Mutating a minibinder against the methyltransferase UbiE

The target was the ubiquinone/menaquinone biosynthesis C-methyltransferase UbiE from Caproicibacter.

Target sequence: MDEKRTAARTGPRSAERVRIAGLLLQRTGPLEFRSVLDVGCRRGELLELLLAEHPGIRACGIDLSERRIKAAAERLGGRAQVTVGDAENLPYPDASFDLLICGNPIRRCQTPARAVNQFYRVLRKDGTLILFGYGRTPAGLTLARVVARYGGESGGTCSAKEIRAILERSAFRNVEWESPIKNVYLAAGKK

Starting binder: MISAEEYARELARTGGLILEVLEDAAAAGRDIEALLRRTYRKYRAARERNPHSTPASIFLMYAAD

Here is the predicted structure of the unmutated complex.
């Protein structure tokens, strides 16, 4: 029999990821939205929670990984539209969503400004953007350290500081930044 | 305020990641009833301060503790 430790503990269900999902449900609870896009939707776990907490919303997910999208489609069934795609070129019309969540910065630093422009484009007026990322295990903190060591922008990396600066320079209003859990950042803004 | 039984039913209704976390906790030998009681107490406390707290949100925030 396979050891549960091997299969479960090295994957995306780390305690930090679980805690972030709870925090996102808490942050989105008071929001009124009829539509949501999850950029970097992985296997659809957050979308499933959002659909349970907000019955009747239109839910979409996009991820670079075909394997993750296949799993998300199986998890969500027809309850959400999930698509393989890139945050820099979102396949949705302007002003399509009330809420956009983007987690685990799956793009290099050269893409964050382009991605943020796409997030702004596809959000409706007064729509909400929520970004979150990890400082400890995936690219965020490690890439920021590498970029800082070499003293400049690299074609493939972007620091958490640079992501914050991009948001603060963007057209988004009411930009907030916080670290609700050690080694995790969360940023929010309004269109 | 919902009861502990209603809390557990809401977690079951939500399903998804909730059930995966419960399954992982059980596989690790944790006392599931104690976990549900502990997170229910967190939920009651959280509702006093934030009426938007839901069973799922609080369970996920505290399940690993």
């Amino acid at each position: 029999m396979d050891e549960k430790r091997t299969a479960a503990r090295t994957g995306p269900r780390s305690a930090e990821r679980v805690r972030i999902a709870g925090l996102l449900l808490q942050r989105t609870g008071p929001l009124e939205f009829r539509s949501v896009l999850d950029v970097g939707c992985r296997r659809g776990e957050l979308l499933e929670l959002l659909l349970a907490e907000h019955p009747g919303i239109r839910a979409c997910g996009i991820d670079l990984s075909e394997r993750r999208i296949k799993a998300a489609a199986e998890r969500l069934g027809g309850r959400a539209q999930v698509t393989v795609g890139d945050a820099e070129n979102l396949p949705y019309p302007d002003a399509s969503f009330d809420l956009l969540i983007c987690g685990n910065p799956i793009r290099r630093c050269q893409t964050p400004a382009r991605a943020v422009n796409q997030f702004y484009r596809v959000l409706r007026k007064d729509g909400t953007l929520i970004l979150f990322g990890y400082g400890r295990t995936p690219a965020g903190l490690t890439l920021a350290r590498v970029v800082a060591r070499y003293g400049g922008e690299s074609g493939g990396t972007c620091s958490a500081k640079e992501i914050r600066a991009i948001l603060e320079r963007s057209a988004f209003r009411n930009v907030e930044w916080e670290s609700p859990i050690k080694n995790v950042y969360l940023a929010a803004g309004k269109k | 305020m919902i009861s502990a039984e209603e809390y557990a039913r809401e977690l079951a209704r939500t399903g998804g990641l909730i059930l995966e976390v419960l399954e992982d906790a059980a596989a690790a030998g944790r006392d599931i009833e104690a976990l549900l009681r502990r997170t229910y107490r967190k939920y009651r406390a959280a509702r006093e301060r934030n009426p938007h707290s839901t069973p799922a949100s609080i369970f996920l925030m505290y399940a690993a503790d």

All structures and mutation effects described here were predicted by computation, not measured.

Round 1. I18->L altered a residue in the binder's second helix that grazed target L49. The calculation disfavored it. Leucine kept the same marginal contact, so the interface offered no clear explanation. Isoleucine's branching may suit the binder's own packing better.

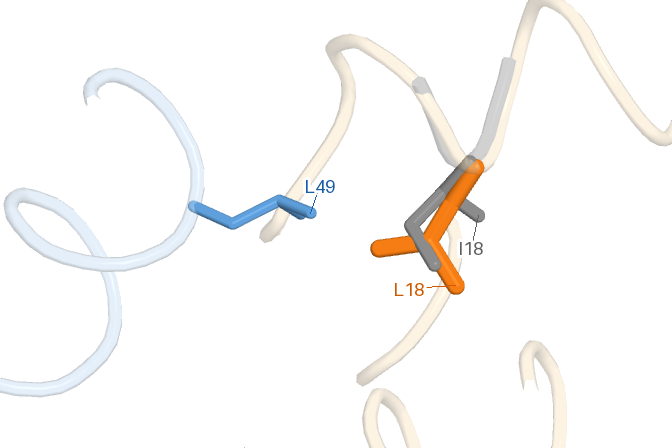
I18->L beside target L49, with the old side chain gray, the new one orange and the target blue. The close-ups each come from a single predicted structure, whose polar contacts are dashed; the text goes by what most predictions agree on, which may be fewer bonds.

Round 2. I18->M put a longer, more flexible side chain at the same spot near target L49. This was a predicted loss, and the variant could not be placed on the target with confidence. Both replacements were hydrophobic, which suggests that shape mattered here too.

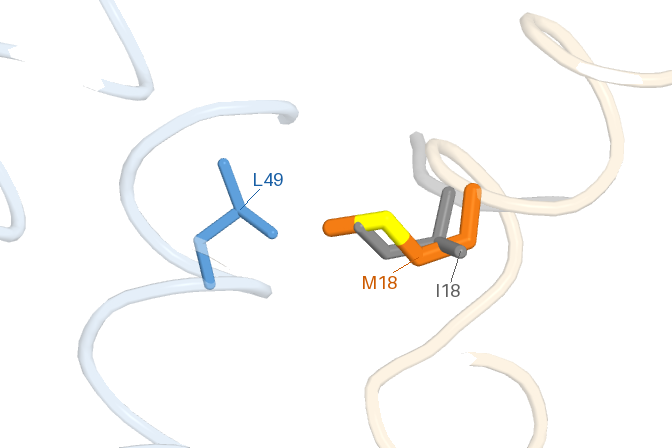
I18->M with target L49.

Round 3. R13->Q removed a positive charge from the first helix, where arginine brushed target A52. The prediction was essentially unchanged, and the incumbent stayed. Glutamine made no consistent contact with the target, so the original touch probably contributed little.

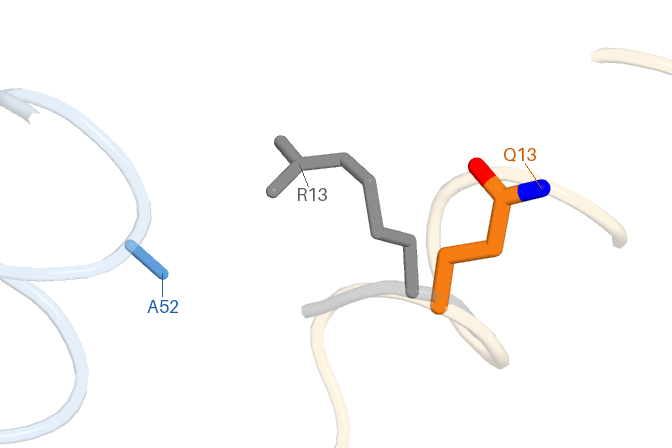
Binder R13->Q with target A52.

Round 4. A64->D added a carboxylate to the binder's C-terminal loop, where alanine lightly touched target A15 and R19. It was disfavored, and no reliable bound arrangement emerged. An acid near arginine can look attractive, but aspartate is costly to strip of water and may have suited the nonpolar surface around A15 poorly.

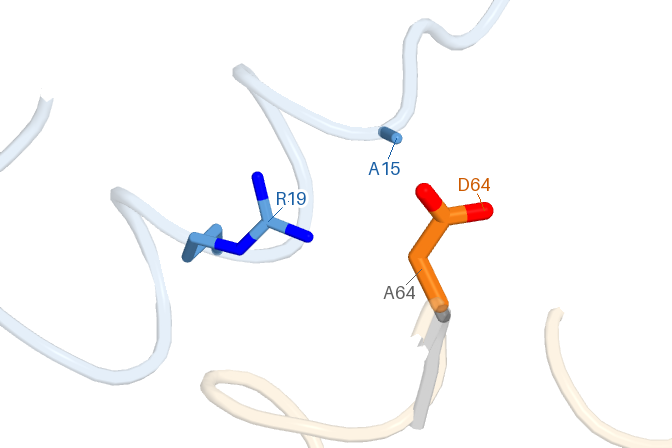
A64->D with target A15 and R19.

Round 5. N50->Y replaced a loop asparagine that just reached target Q26. The calculation was indifferent, so the mutation was not kept. The ring did lie against target Q26 and R27, but extra contact with such flexible polar side chains apparently added little.

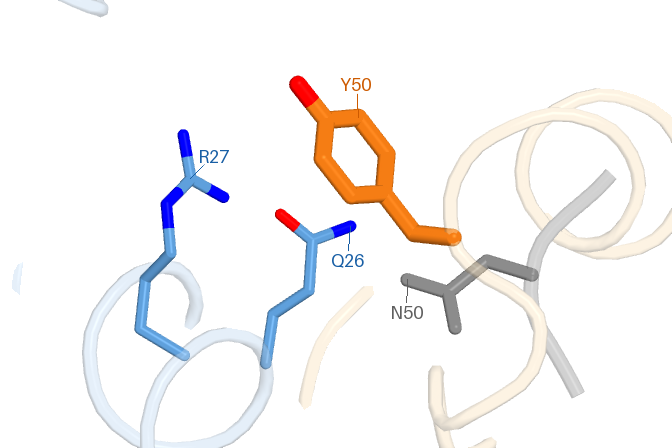
N50->Y with target Q26 and R27.

Round 6. A56->G removed a fourth-helix methyl group that skimmed target L25 and E53. The result was a predicted tie, leaving the incumbent in place. Glycine remained marginally in touch with both, while binder I18 settled against target L49. That packing may have offset glycine's usual cost in a helix, or the methyl may simply have mattered little.

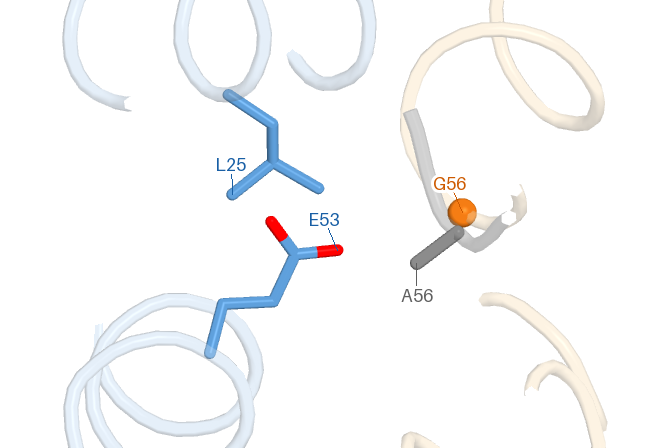
A56->G with target L25 and E53.

Round 7. D24->E lengthened an acidic side chain in the second helix that had faint contact with target A8 and R9. The calculation favored it, and this became the incumbent. Glutamate had no steady target partner in this model, so contacts did not explain the gain. Its greater tendency to form helix is one possible cause.

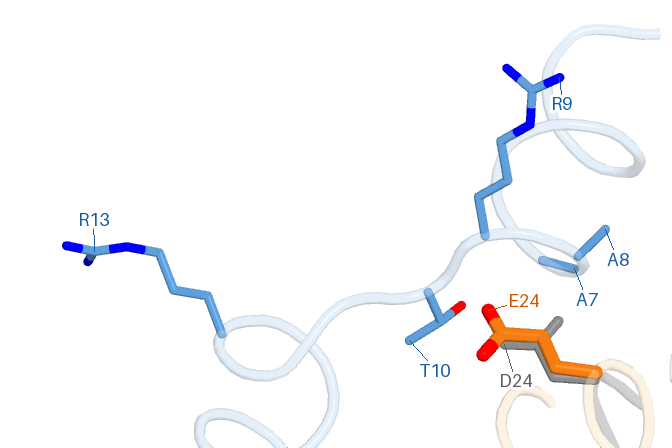
D24->E with target A7, A8, R9, T10 and R13.

Round 8. H52->Q changed a loop histidine that rested on target G29 and P30. A predicted loss followed. Glutamine held on to P30 but gave up G29, suggesting that a flat ring covered this glycine and proline surface better than a flexible amide.

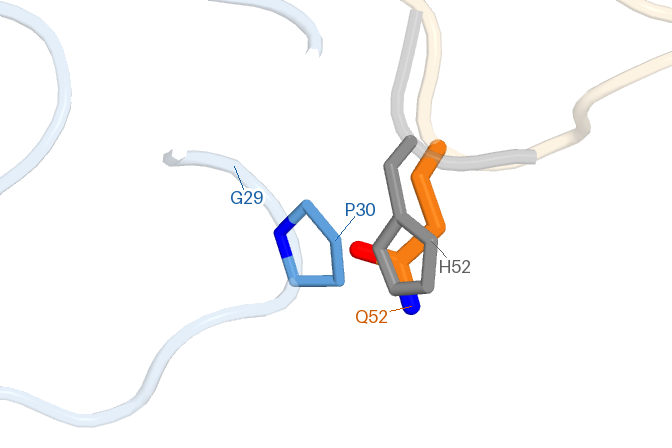
H52->Q with target G29 and P30.

Round 9. M61->D swapped out a fourth-helix methionine that lay against target G22 and L23. It was strongly disfavored, and the model found no convincing way to dock the variant. Glycine leaves room on a helix surface that a long nonpolar side chain can fill. Aspartate probably lost that packing while bringing a charge next to leucine.

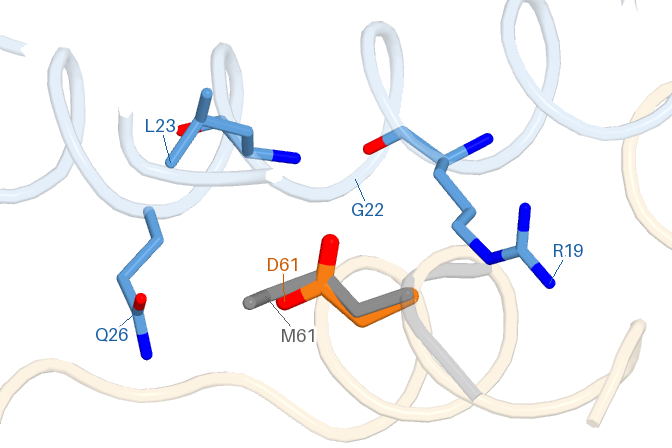
M61->D, laid onto the earlier design's pose, with target R19, G22, L23 and Q26.

Round 10. S57->A took the hydroxyl off a fourth-helix serine that pressed against target L25 and Q26. This gave a large predicted gain and a new incumbent, which also carried E24. Alanine touched the same residues, so the difference probably lay in chemistry. It spared the interface a poorly satisfied hydroxyl beside leucine, and it also supports helices better than serine.

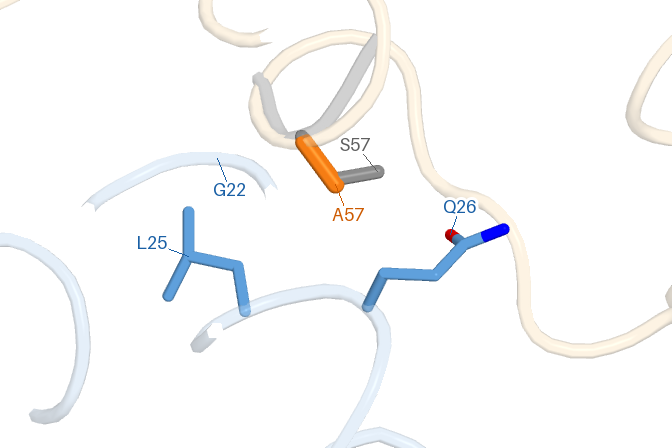
S57->A with target G22, L25 and Q26.

Round 11. A64->Y placed an aromatic ring in the C-terminal loop, where the incumbent's alanine sat against target A15. The calculation favored the mutation, and it was carried forward with E24 and A57. Tyrosine covered target A15 and V18, and binder L17 gained contact with V18 as well. Together with the aspartate result, this suggested a site that rewards nonpolar coverage.

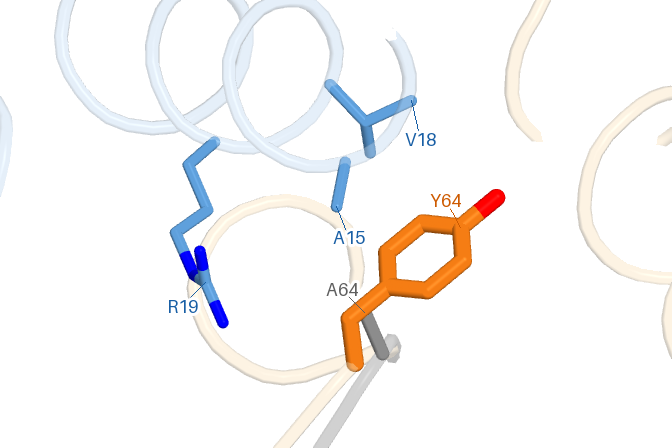
A64->Y with target A15, V18 and R19.

Round 12. N50->S shortened the loop residue at the fringe of target Q26. It came out neutral and was not adopted. Serine kept the same light touch. With asparagine, tyrosine and serine performing alike, this position seemed to have little influence.

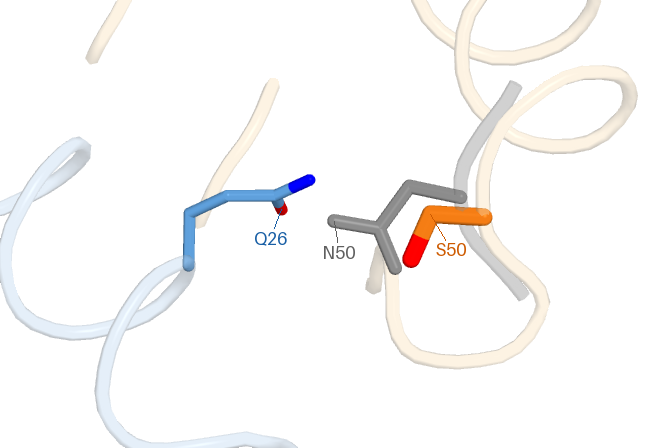
N50->S with target Q26.

Round 13. G16->R introduced a long, positive side chain just before the second helix, where glycine barely reached target E48 and R75. The predicted loss was large. Arginine formed a salt bridge with E48 and a hydrogen bond to it through the binder backbone, and it lay against R75 and hydrogen bonded to that residue's backbone. However, its charge came close to target R75 and R79, and binder L17 lost its packing on target V18 and L49. Repulsion and the lost hydrophobic contact probably outweighed the new bonds, and the turn may also have needed glycine's flexibility.

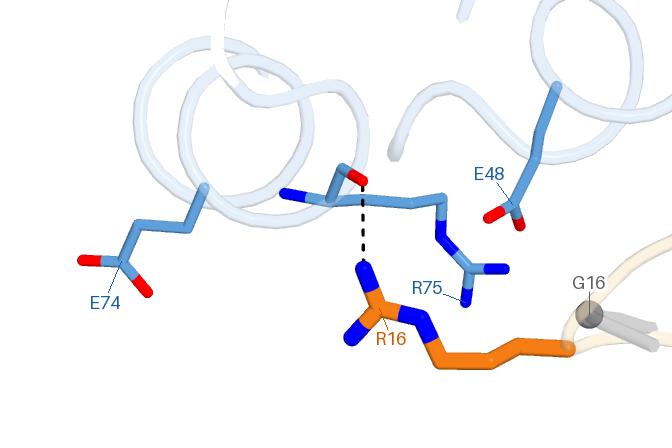
G16->R with target E48, E74 and R75.

Round 14. T14->A trimmed a first-helix threonine in light contact with target L49, A52 and E53. The calculation disfavored the smaller residue. Alanine reached only A52, so threonine's modest contacts with L49 and E53 may have helped seat this edge of the binder.

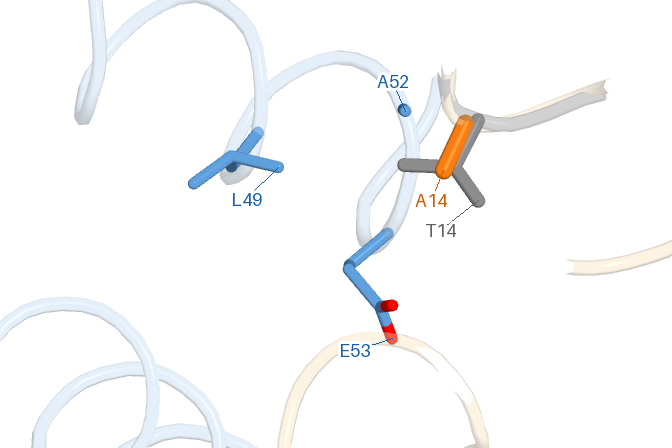
T14->A with target L49, A52 and E53.

Round 15. A57->S restored the hydroxyl where alanine lay against target L25 and Q26. The reversal was a predicted loss, so alanine stayed. Serine again had the same neighbors, supporting the inference that a small nonpolar, helix-forming residue fit best, even with Y64 now present.

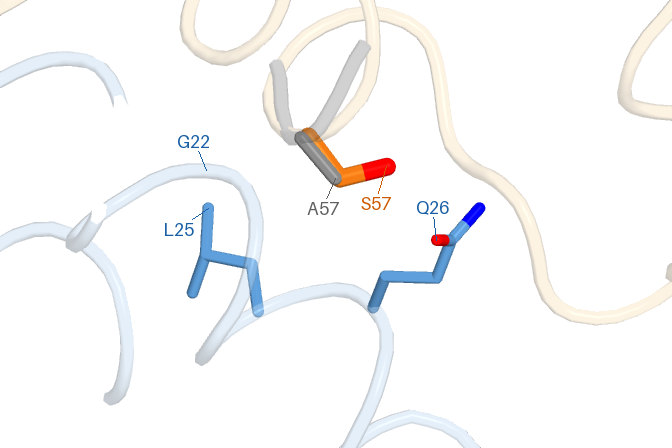
A57->S with target G22, L25 and Q26.

Round 16. I58->F enlarged a fourth-helix residue that only grazed target Q26. It was heavily disfavored. Phenylalanine made fuller contact with Q26, so the contacts did not account for the result. The rigid ring may have disturbed the binder's own packing or the seating of this helix.

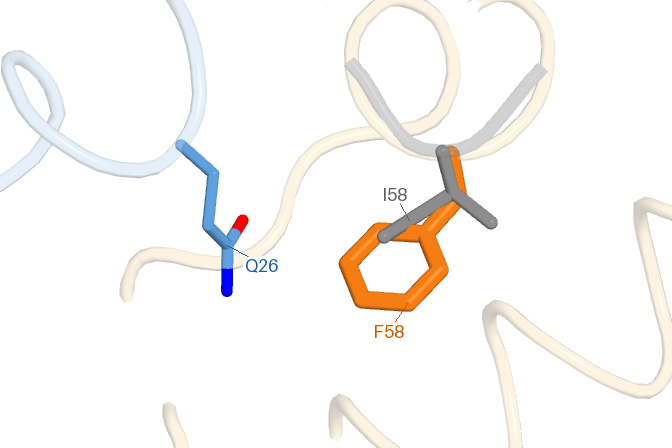
I58->F with target Q26.

The best design was the incumbent from round 11, carrying D24->E/S57->A/A64->Y. The calculation strongly favored it over the start and modelled its interface with confidence.

Final binder: MISAEEYARELARTGGLILEVLEEAAAAGRDIEALLRRTYRKYRAARERNPHSTPAAIFLMYAYD

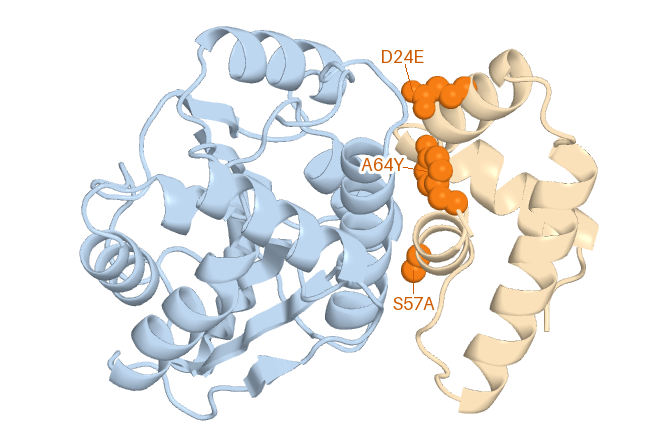
The final complex, with the target pale blue, the binder pale orange and the side chains that differ from the start as orange spheres.

For this target, the predictions favor nonpolar coverage of the helix face running from A15 to Q26, along with neighboring L49. On the binder, that means small, nonpolar A57 against target L25 and Q26, long, hydrophobic M61 over G22 and L23, and aromatic Y64 on A15 and V18. Binder L17, V21 and L60 completed this patch in the final model, with all touching target V18 and L17 and L60 also reaching L49, though they were never mutated.

Around the patch, the predictions favor the binder's H52 ring on target G29 and P30, and keeping T14, G16, I18 and I58. Glutamate was preferred at binder position 24 and rested against target T10 in the final model. Binder E20 formed a salt bridge with target R75, while binder S53 and T54 hydrogen bonded to target Q26 and E53, respectively, but these polar contacts went untested. Binder positions 13, 50 and 56 tolerated the substitutions tried.

The calculations argue against aspartate at binder positions 61 and 64, serine at 57, phenylalanine at 58, and arginine at 16 beside the target's own arginines. Added contact was favored where it extended the nonpolar patch, whereas new contacts with the target's polar side chains brought no predicted gain.